The binder covered a mixed surface on a DUF1033 family protein from an unclassified Enterococcus: a cluster of aromatic side chains, bordered by acidic residues and by a strand bearing lysine and histidine.

Target sequence: MMYQVIEMYGDNEPWWFFEGWKDDIIDSHQFNNLADALLFYNRKLLELKSTHEIHKEHVGYLNAFWDHDDDRWCEECEDFLQQYFGLLLLKDGQVINLISNDNAPGLIANSKKYRCCKINYENNAQ

Starting minibinder, 66 residues: QSEEEAIREVVDRARDRLIAAGLHPDFNPKALRRQVRRESELISLIRGGEIARAVDVLYERYLRNQ

Co-folded model of the target and the binder:
């Protein structure tokens, strides 16, 4: 059983997992159990929340942090791209699904599953 | 329809579906178009004219980690 706490920096929020997403990893720590991984993850989460202007989280221990003035010129886009710090907790390389039932989330209109905490907020009690 | 117009359509439609689902996507559409262009599954679908399928794939990728 391998748990990883991953920090990222790049052009995308961490939840897309586009091809080559691992190229944006700037730090990674491995743990043999969830409790140790969560202790490290929660400490990093508080640190990143305190050092960045904006924070957004998705279900499954996926977080983006950014600052308005942190952008880079993208020649292909002909625009400046917002840069994102990411914090992830993975189990065996996979997102941890907090809603573990037999129903696929995308096939059932469960509006509570799709309401996202999309704004910068202090407490992540979700 | 040009490839660039198709990429824009896929991104815009996926974003619209996310908003309609009650989500608040913050991503820059230009950044997402760049990533779609580089994503082999998505660009293959787009080049094959399977626009609605590409929208589904992109939408589900965001939703899966919601």
């Amino acid at each position: 059983m391998m748990y990883q706490v991953i920090e990222m920096y790049g052009d995308n929020e961490p939840w897309w997992f586009f091809e080559g997403w691992k190229d944006d990893i700037i730090d990674s720590h491995q743990f043999n159990n969830l409790a140790d991984a969560l202790l490290f993850y929660n400490r990093k989460l508080l640190e990143l929340k305190s050092t960045h202007e904006i924070h957004k989280e998705h279900v499954g221990y996926l977080n983006a942090f950014w600052d308005h003035d942190d952008d880079r010129w993208c020649e292909e886009c002909e625009d400046f791209l917002q840069q994102y710090f990411g914090l992830l907790l993975l189990k065996d390389g996979q997102v941890i699904n907090l809603i573990s039932n037999d129903n696929a989330p995308g096939l059932i209109a469960n509006s509570k599953k799709y309401r996202c905490c999309k704004i910068n907020y202090e407490n992540n009690a979700q | 329809q040009s490839e660039e117009e198709a990429i824009r359509e896929v991104v815009d439609r996926a974003r619209d579906r996310l908003i309609a689902a009650g989500l608040h996507p913050d991503f820059n559409p230009k950044a997402l178009r760049r990533q779609v262009r580089r994503e082999s599954e998505l660009i293959s679908l787009i080049r094959g004219g399977e626009i609605a399928r590409a929208v589904d794939v992109l939408y589900e990728r965001y939703l899966r980690n919601q």

Every structure and binding call here was predicted, and none was measured. Each round edited the parent sequence, meaning the best binder up to that point, and only improvements were carried forward.

## Round 1: R61E

Carrying R61E, the binder was predicted to be far weaker than the parent sequence. Its R61, on helix 4, had rested against target W16, and the variant could not be placed reliably. Glutamate is shorter and reverses the charge, probably a poor match for a tryptophan face on a fairly acidic surface.

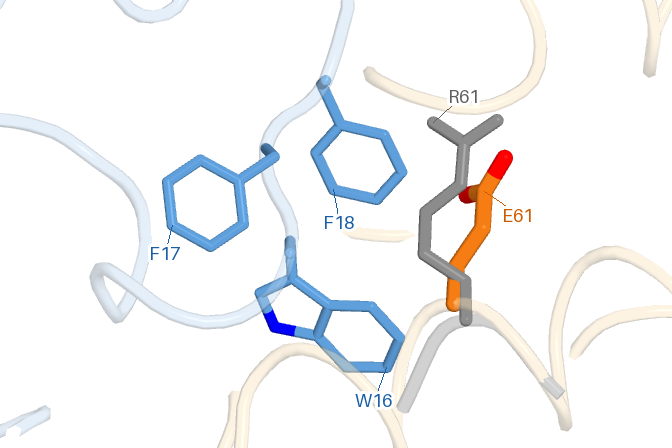
R61E overlaid on the parent pose, with the old side chain gray, the new one orange, and target W16, F17 and F18 blue. Each close-up shows one of several predicted models, with close polar atoms joined by dashes; the description keeps to bonds found in a majority of the models.

## Round 2: L23Y

The L23Y variant's modelled affinity was lower than the parent sequence's. Binder loop residue L23 had leaned on target Y114, whereas tyrosine found no lasting partner. The binder shifted and its Q35 left target N12, so the cost may have arisen away from the edit.

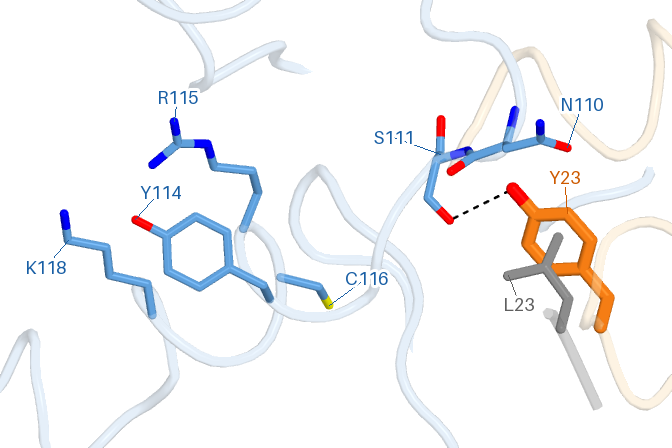
L23Y beside target Y114, R115 and C116.

## Round 3: S40L and E60H

With the parent sequence as the baseline, S40L and E60H lowered predicted affinity. On binder helix 3, S40 had hydrogen bonded to target E19 through both backbone and side chain; leucine, lacking a hydroxyl, only grazed it. Binder position 60 had no stable contact either way, making S40L the likelier cause, though it was not tested alone.

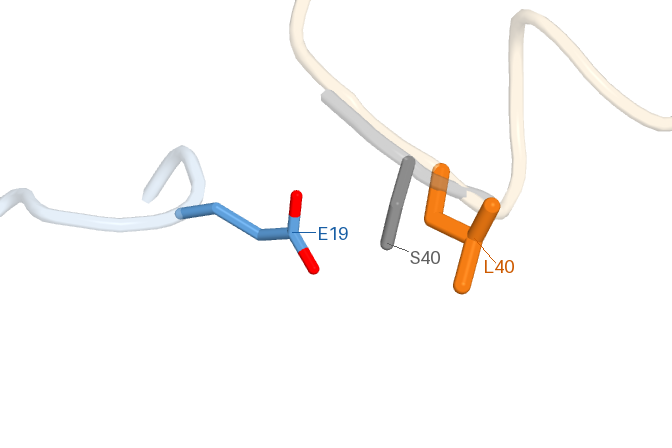
S40L beside target E19.

## Round 4: L23I

L23I registered as a roughly neutral change in predicted binding and was not kept. Isoleucine also gave up target Y114, suggesting that this contact was dispensable. The shifted binder traded hydrogen bonds to target K56 and W15 for others to Y84 and V59, which may have balanced out.

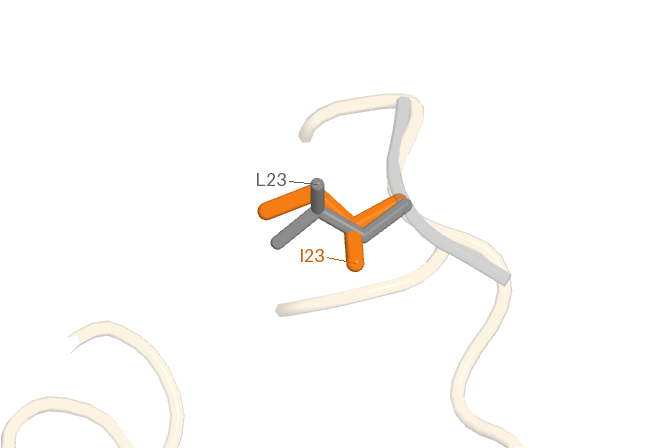
L23I with the old binder overlaid on the new pose and no target residue near enough to draw.

## Round 5: Q35L and E60T

The computed binding call for Q35L with E60T was a large loss. Binder Q35, on helix 2, had lain against target N12 and F18, while E60 had no regular partner. No dependable pose emerged. Leucine might suit the aromatic neighbour but offers asparagine nothing polar; an effect of E60T could not be excluded.

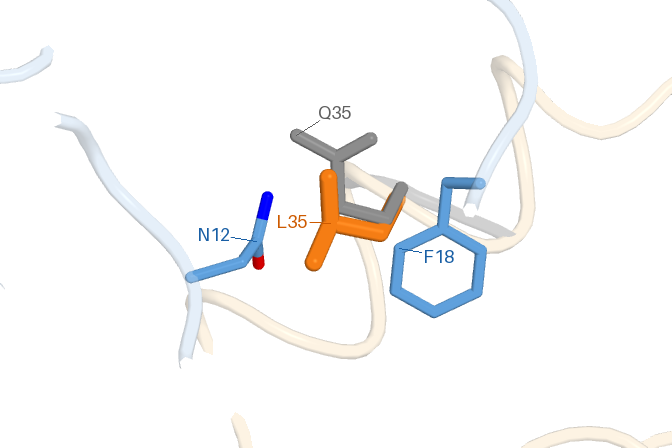
Q35L overlaid on the parent pose, near target N12 and F18.

## Round 6: Q35R and Q66L

Predicted binding after Q35R and Q66L was weaker. Arginine put a longer, charged side chain at the position facing target N12 and F18, and leucine replaced the terminal glutamine that had hydrogen bonded to target H58. The variant's placement was uncertain, and either edit could have been responsible.

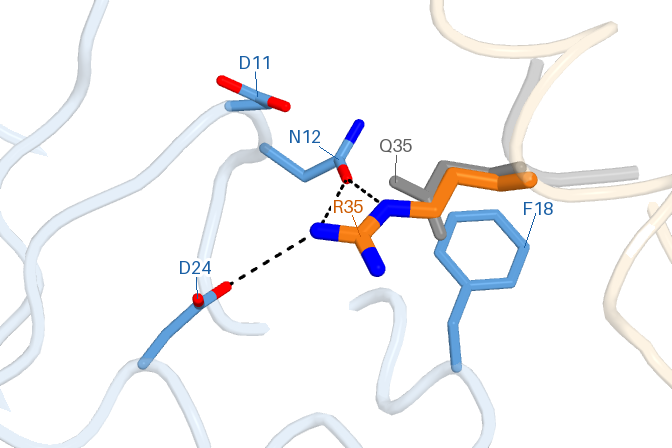
Q35R among target D11, N12, F18 and D24.

## Round 7: Q35F and Q66W

With Q35F and Q66W, the binder was expected to be far weaker than the parent sequence. Bulky rings replaced the glutamines that had met target N12, F18 and H58, and no trustworthy pose resulted. Glutamine seemed to suit binder position 35, although every replacement had come with a second edit.

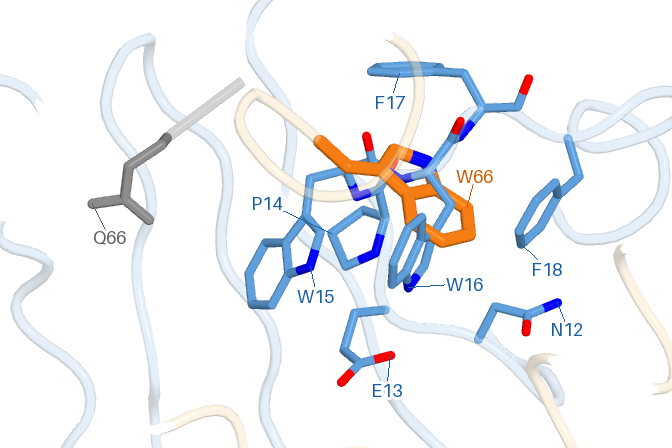
Q66W overlaid on the parent pose, with target N12 through F18.

## Round 8: L32I

Compared with the parent sequence, the L32I variant had far higher predicted affinity, and the edit was carried forward. On binder helix 2, isoleucine met target W16 and F18 just as leucine had. The pose adjusted, however: binder Q35 gained a hydrogen bond to target N12, and binder R61 exchanged its contact with target W16 for a hydrogen bond to the F17 backbone. Branching closer to the main chain may have seated the helix better against the rings.

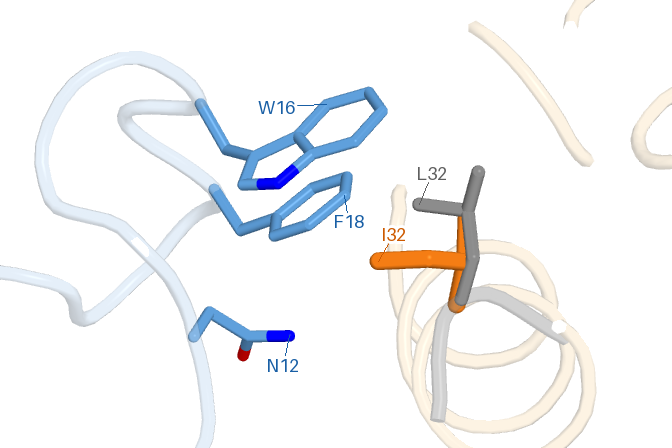
L32I beside target N12, W16 and F18.

## Round 9: R61I and Q66L

Relative to the new parent sequence, R61I and Q66L sharply lowered computed affinity. Binder I61 touched target W16 and F18 but could not keep arginine's hydrogen bond to F17, and binder L66 merely brushed target H58. Hydrogen bonds to target K56 and D79 also disappeared. The added hydrophobic contact apparently did not repay these polar losses.

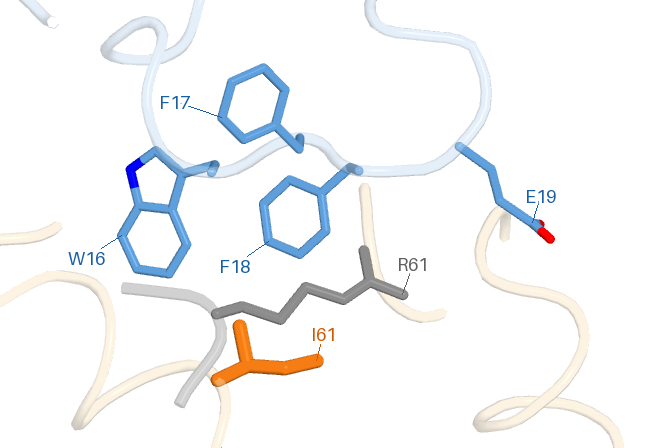
R61I beside target W16, F17, F18 and E19.

## Round 10: L23F and R34K

L23F with R34K was predicted to make a better binder, and both edits joined L32I in the parent sequence. Binder F23 held no consistent contact. On helix 2, K34 kept arginine's salt bridge to target D11 and its packing against E76 and C77, but dropped the E76 salt bridge and stayed near positively charged target R72. Binder R61 regained target W16 as the pose moved. The contacts did not clearly explain the gain, and neither edit could be credited alone.

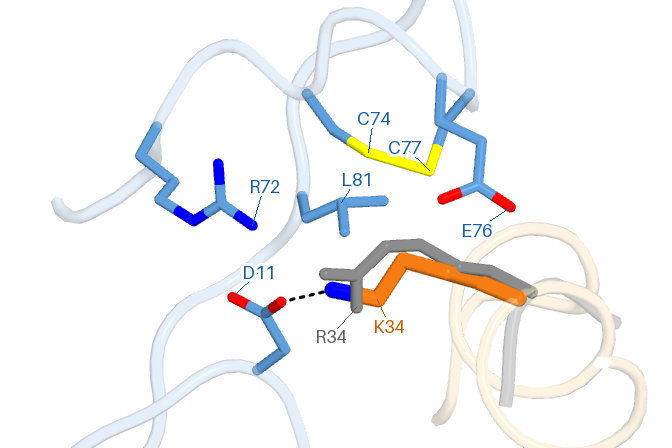
R34K among target D11, R72, E76 and C77.

## Round 11: E41S

For E41S, the predicted binding call was a loss. Both glutamate and serine at this helix 3 position only skimmed target E19, so the contacts offered no explanation. Serine's lower preference for helices might have mattered.

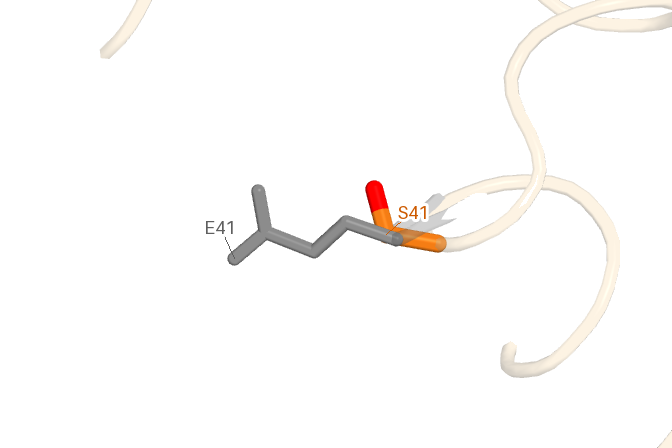
E41S, with no target residue close enough to show.

## Round 12: K34M and R64K

After K34M and R64K, modelled binding was weaker. Methionine still lay against target E76 but, being uncharged, lost the salt bridge to D11, and it also left C77. Near the binder's end, K64 did not maintain arginine's contact with target F17. Either loss could have contributed.

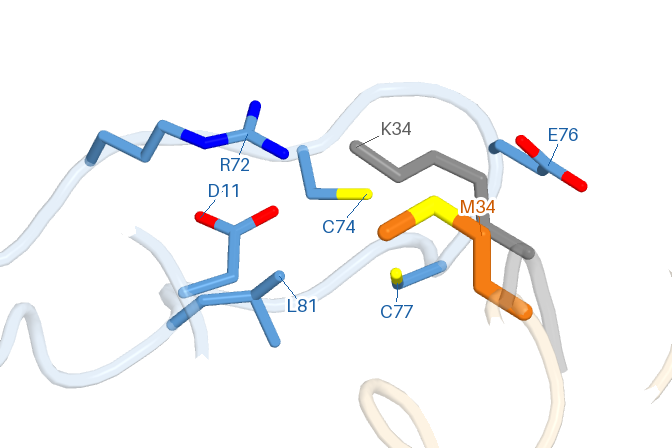
K34M near target D11, R72, E76 and C77.

## Round 13: F27L and R37N

Bearing F27L and R37N, the binder was computed to be much weaker than the parent sequence. Its loop residue F27 had nestled against target W16, and its helix 2 residue R37 had formed a salt bridge with target E76. The ring and the charge went together and no convincing pose remained, so their contributions could not be separated.

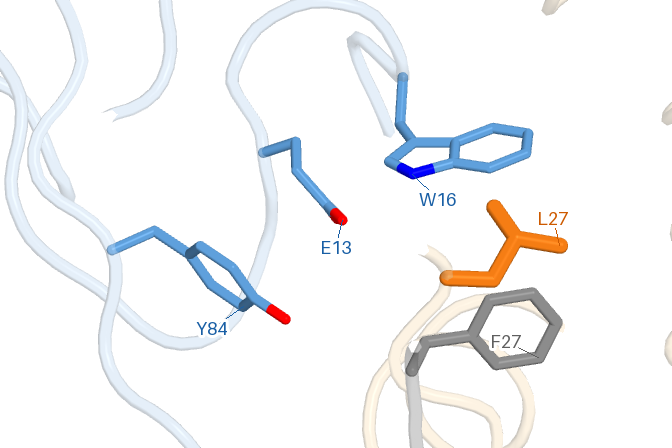
F27L near target E13, W16 and Y84.

## Round 14: N28S

The N28S variant's expected affinity fell below the parent sequence's. Binder loop residue N28 had lightly touched target D79, F80 and L81; serine made similarly faint contact with L81 and Y84. The hydrogen bond from binder Q35 to target N12 vanished, hinting at an indirect effect on the neighbouring helix.

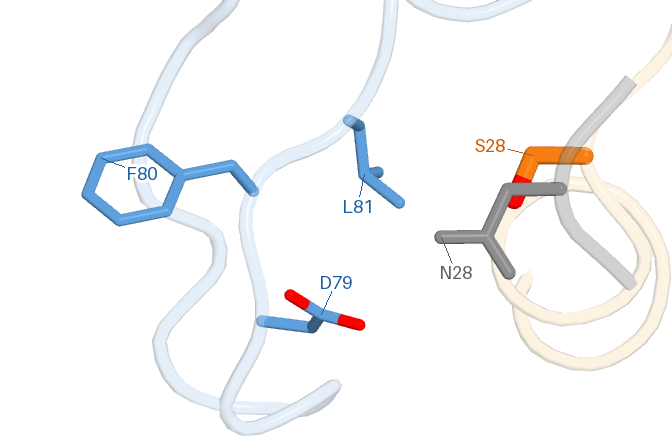
N28S beside target D79, F80 and L81.

## Round 15: Y62L

Against the parent sequence, Y62L greatly reduced predicted affinity. On binder helix 4, Y62 had fitted against target W15, W16 and H58 and hydrogen bonded to K56 and H58. Leucine retained only W16, and binder H24, D26 and Q35 lost contacts as the pose changed. Tyrosine's broad ring and hydroxyl probably tied the aromatic cluster to the adjacent strand in a way leucine could not.

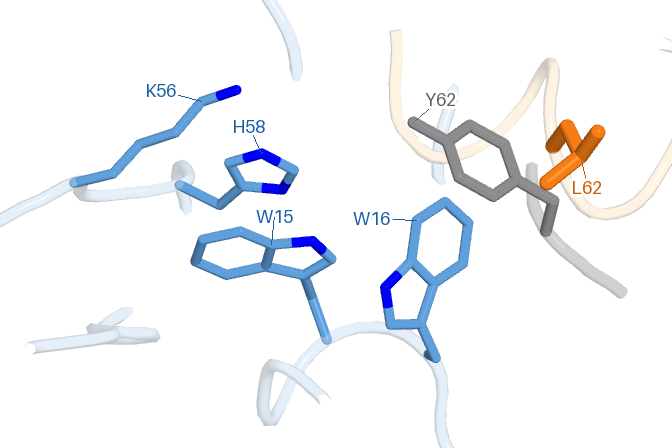
Y62L among target W15, W16, K56 and H58.

## Round 16: K34D and L58E

The prediction marked K34D with L58E as a far worse binder. Aspartate put negative charge where binder K34 had paired with target D11, while glutamate put it where binder L58, on helix 4, had covered target W16 and F18. Both looked chemically unfavorable, but the variant had no reliable pose and neither edit was isolated.

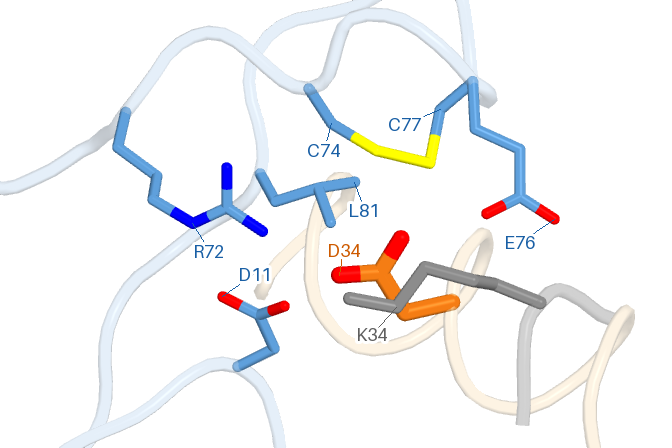
K34D overlaid on the parent pose, near target D11, R72, E76 and C77.

## Round 17: D26P and E39Q

The modelled binding call for D26P with E39Q was a heavy loss. Binder loop residue D26 had made a salt bridge with target K56 and touched W66; proline did neither, and it also restricts the backbone. Binder Q39 preserved glutamate's contacts with target F18 and E19 while removing a like-charge pairing. That pointed to D26P without proving it responsible.

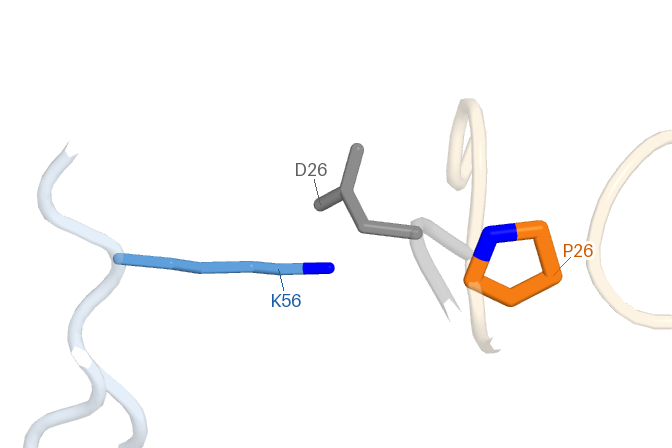
D26P near target K56, with the old binder overlaid on the new pose.

## Round 18: K34Y

Binding after K34Y was predicted to be far weaker. Tyrosine still lay against target E76 and C77, but the salt bridge to D11 was gone, as were those from binder R37 and R38 to target E76. Packing alone apparently could not replace positive charge here.

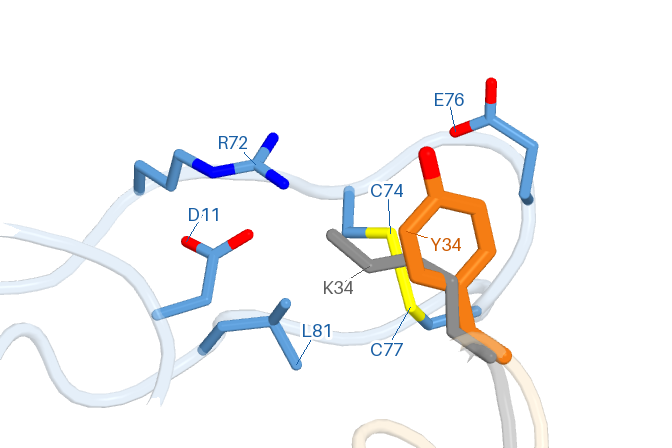
K34Y among target D11, R72, E76 and C77.

## The final design and the target's preferences

The best design came from round 10 and carried L23F, L32I and R34K. It was predicted to bind far better than the start, with a confidently modelled interface.

Final sequence: QSEEEAIREVVDRARDRLIAAGFHPDFNPKAIRKQVRRESELISLIRGGEIARAVDVLYERYLRNQ

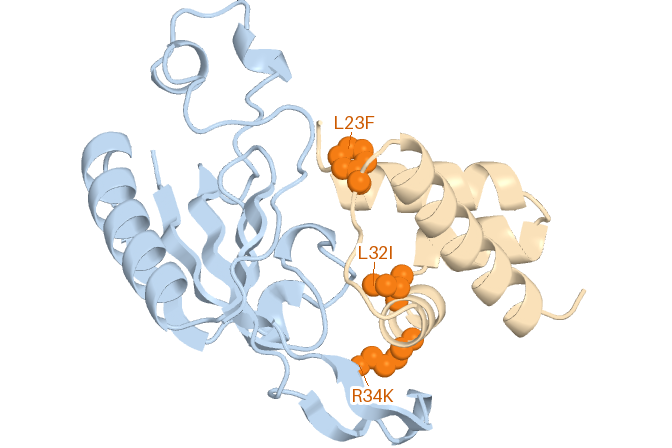
The final complex, with the target pale blue, the binder pale orange, and the L23F, L32I and R34K side chains as orange spheres.

The predictions favored covering target W16 with binder F27, I32, L58, R61 and Y62, with I32 and L58 also reaching target F18. Single edits gave the clearest evidence: isoleucine over leucine at 32, tyrosine over leucine at 62, and arginine over glutamate at 61.

Around that core, they favored matched charges and hydrogen bonds. Binder K30, K34, R37 and R38 faced target D79, D11 and E76, and binder D26 paired with target K56. Binder Q35 and S40 supplied polar partners for target N12 and E19, although support for these and for binder D26 came from paired edits.

The changes to avoid, by these predictions, were removing positive charge from binder position 34, placing acids against target W16, and trading hydrogen-bonding residues for hydrophobic ones. Even binder N28 and E41, which scarcely reached the target, were preferred to serine.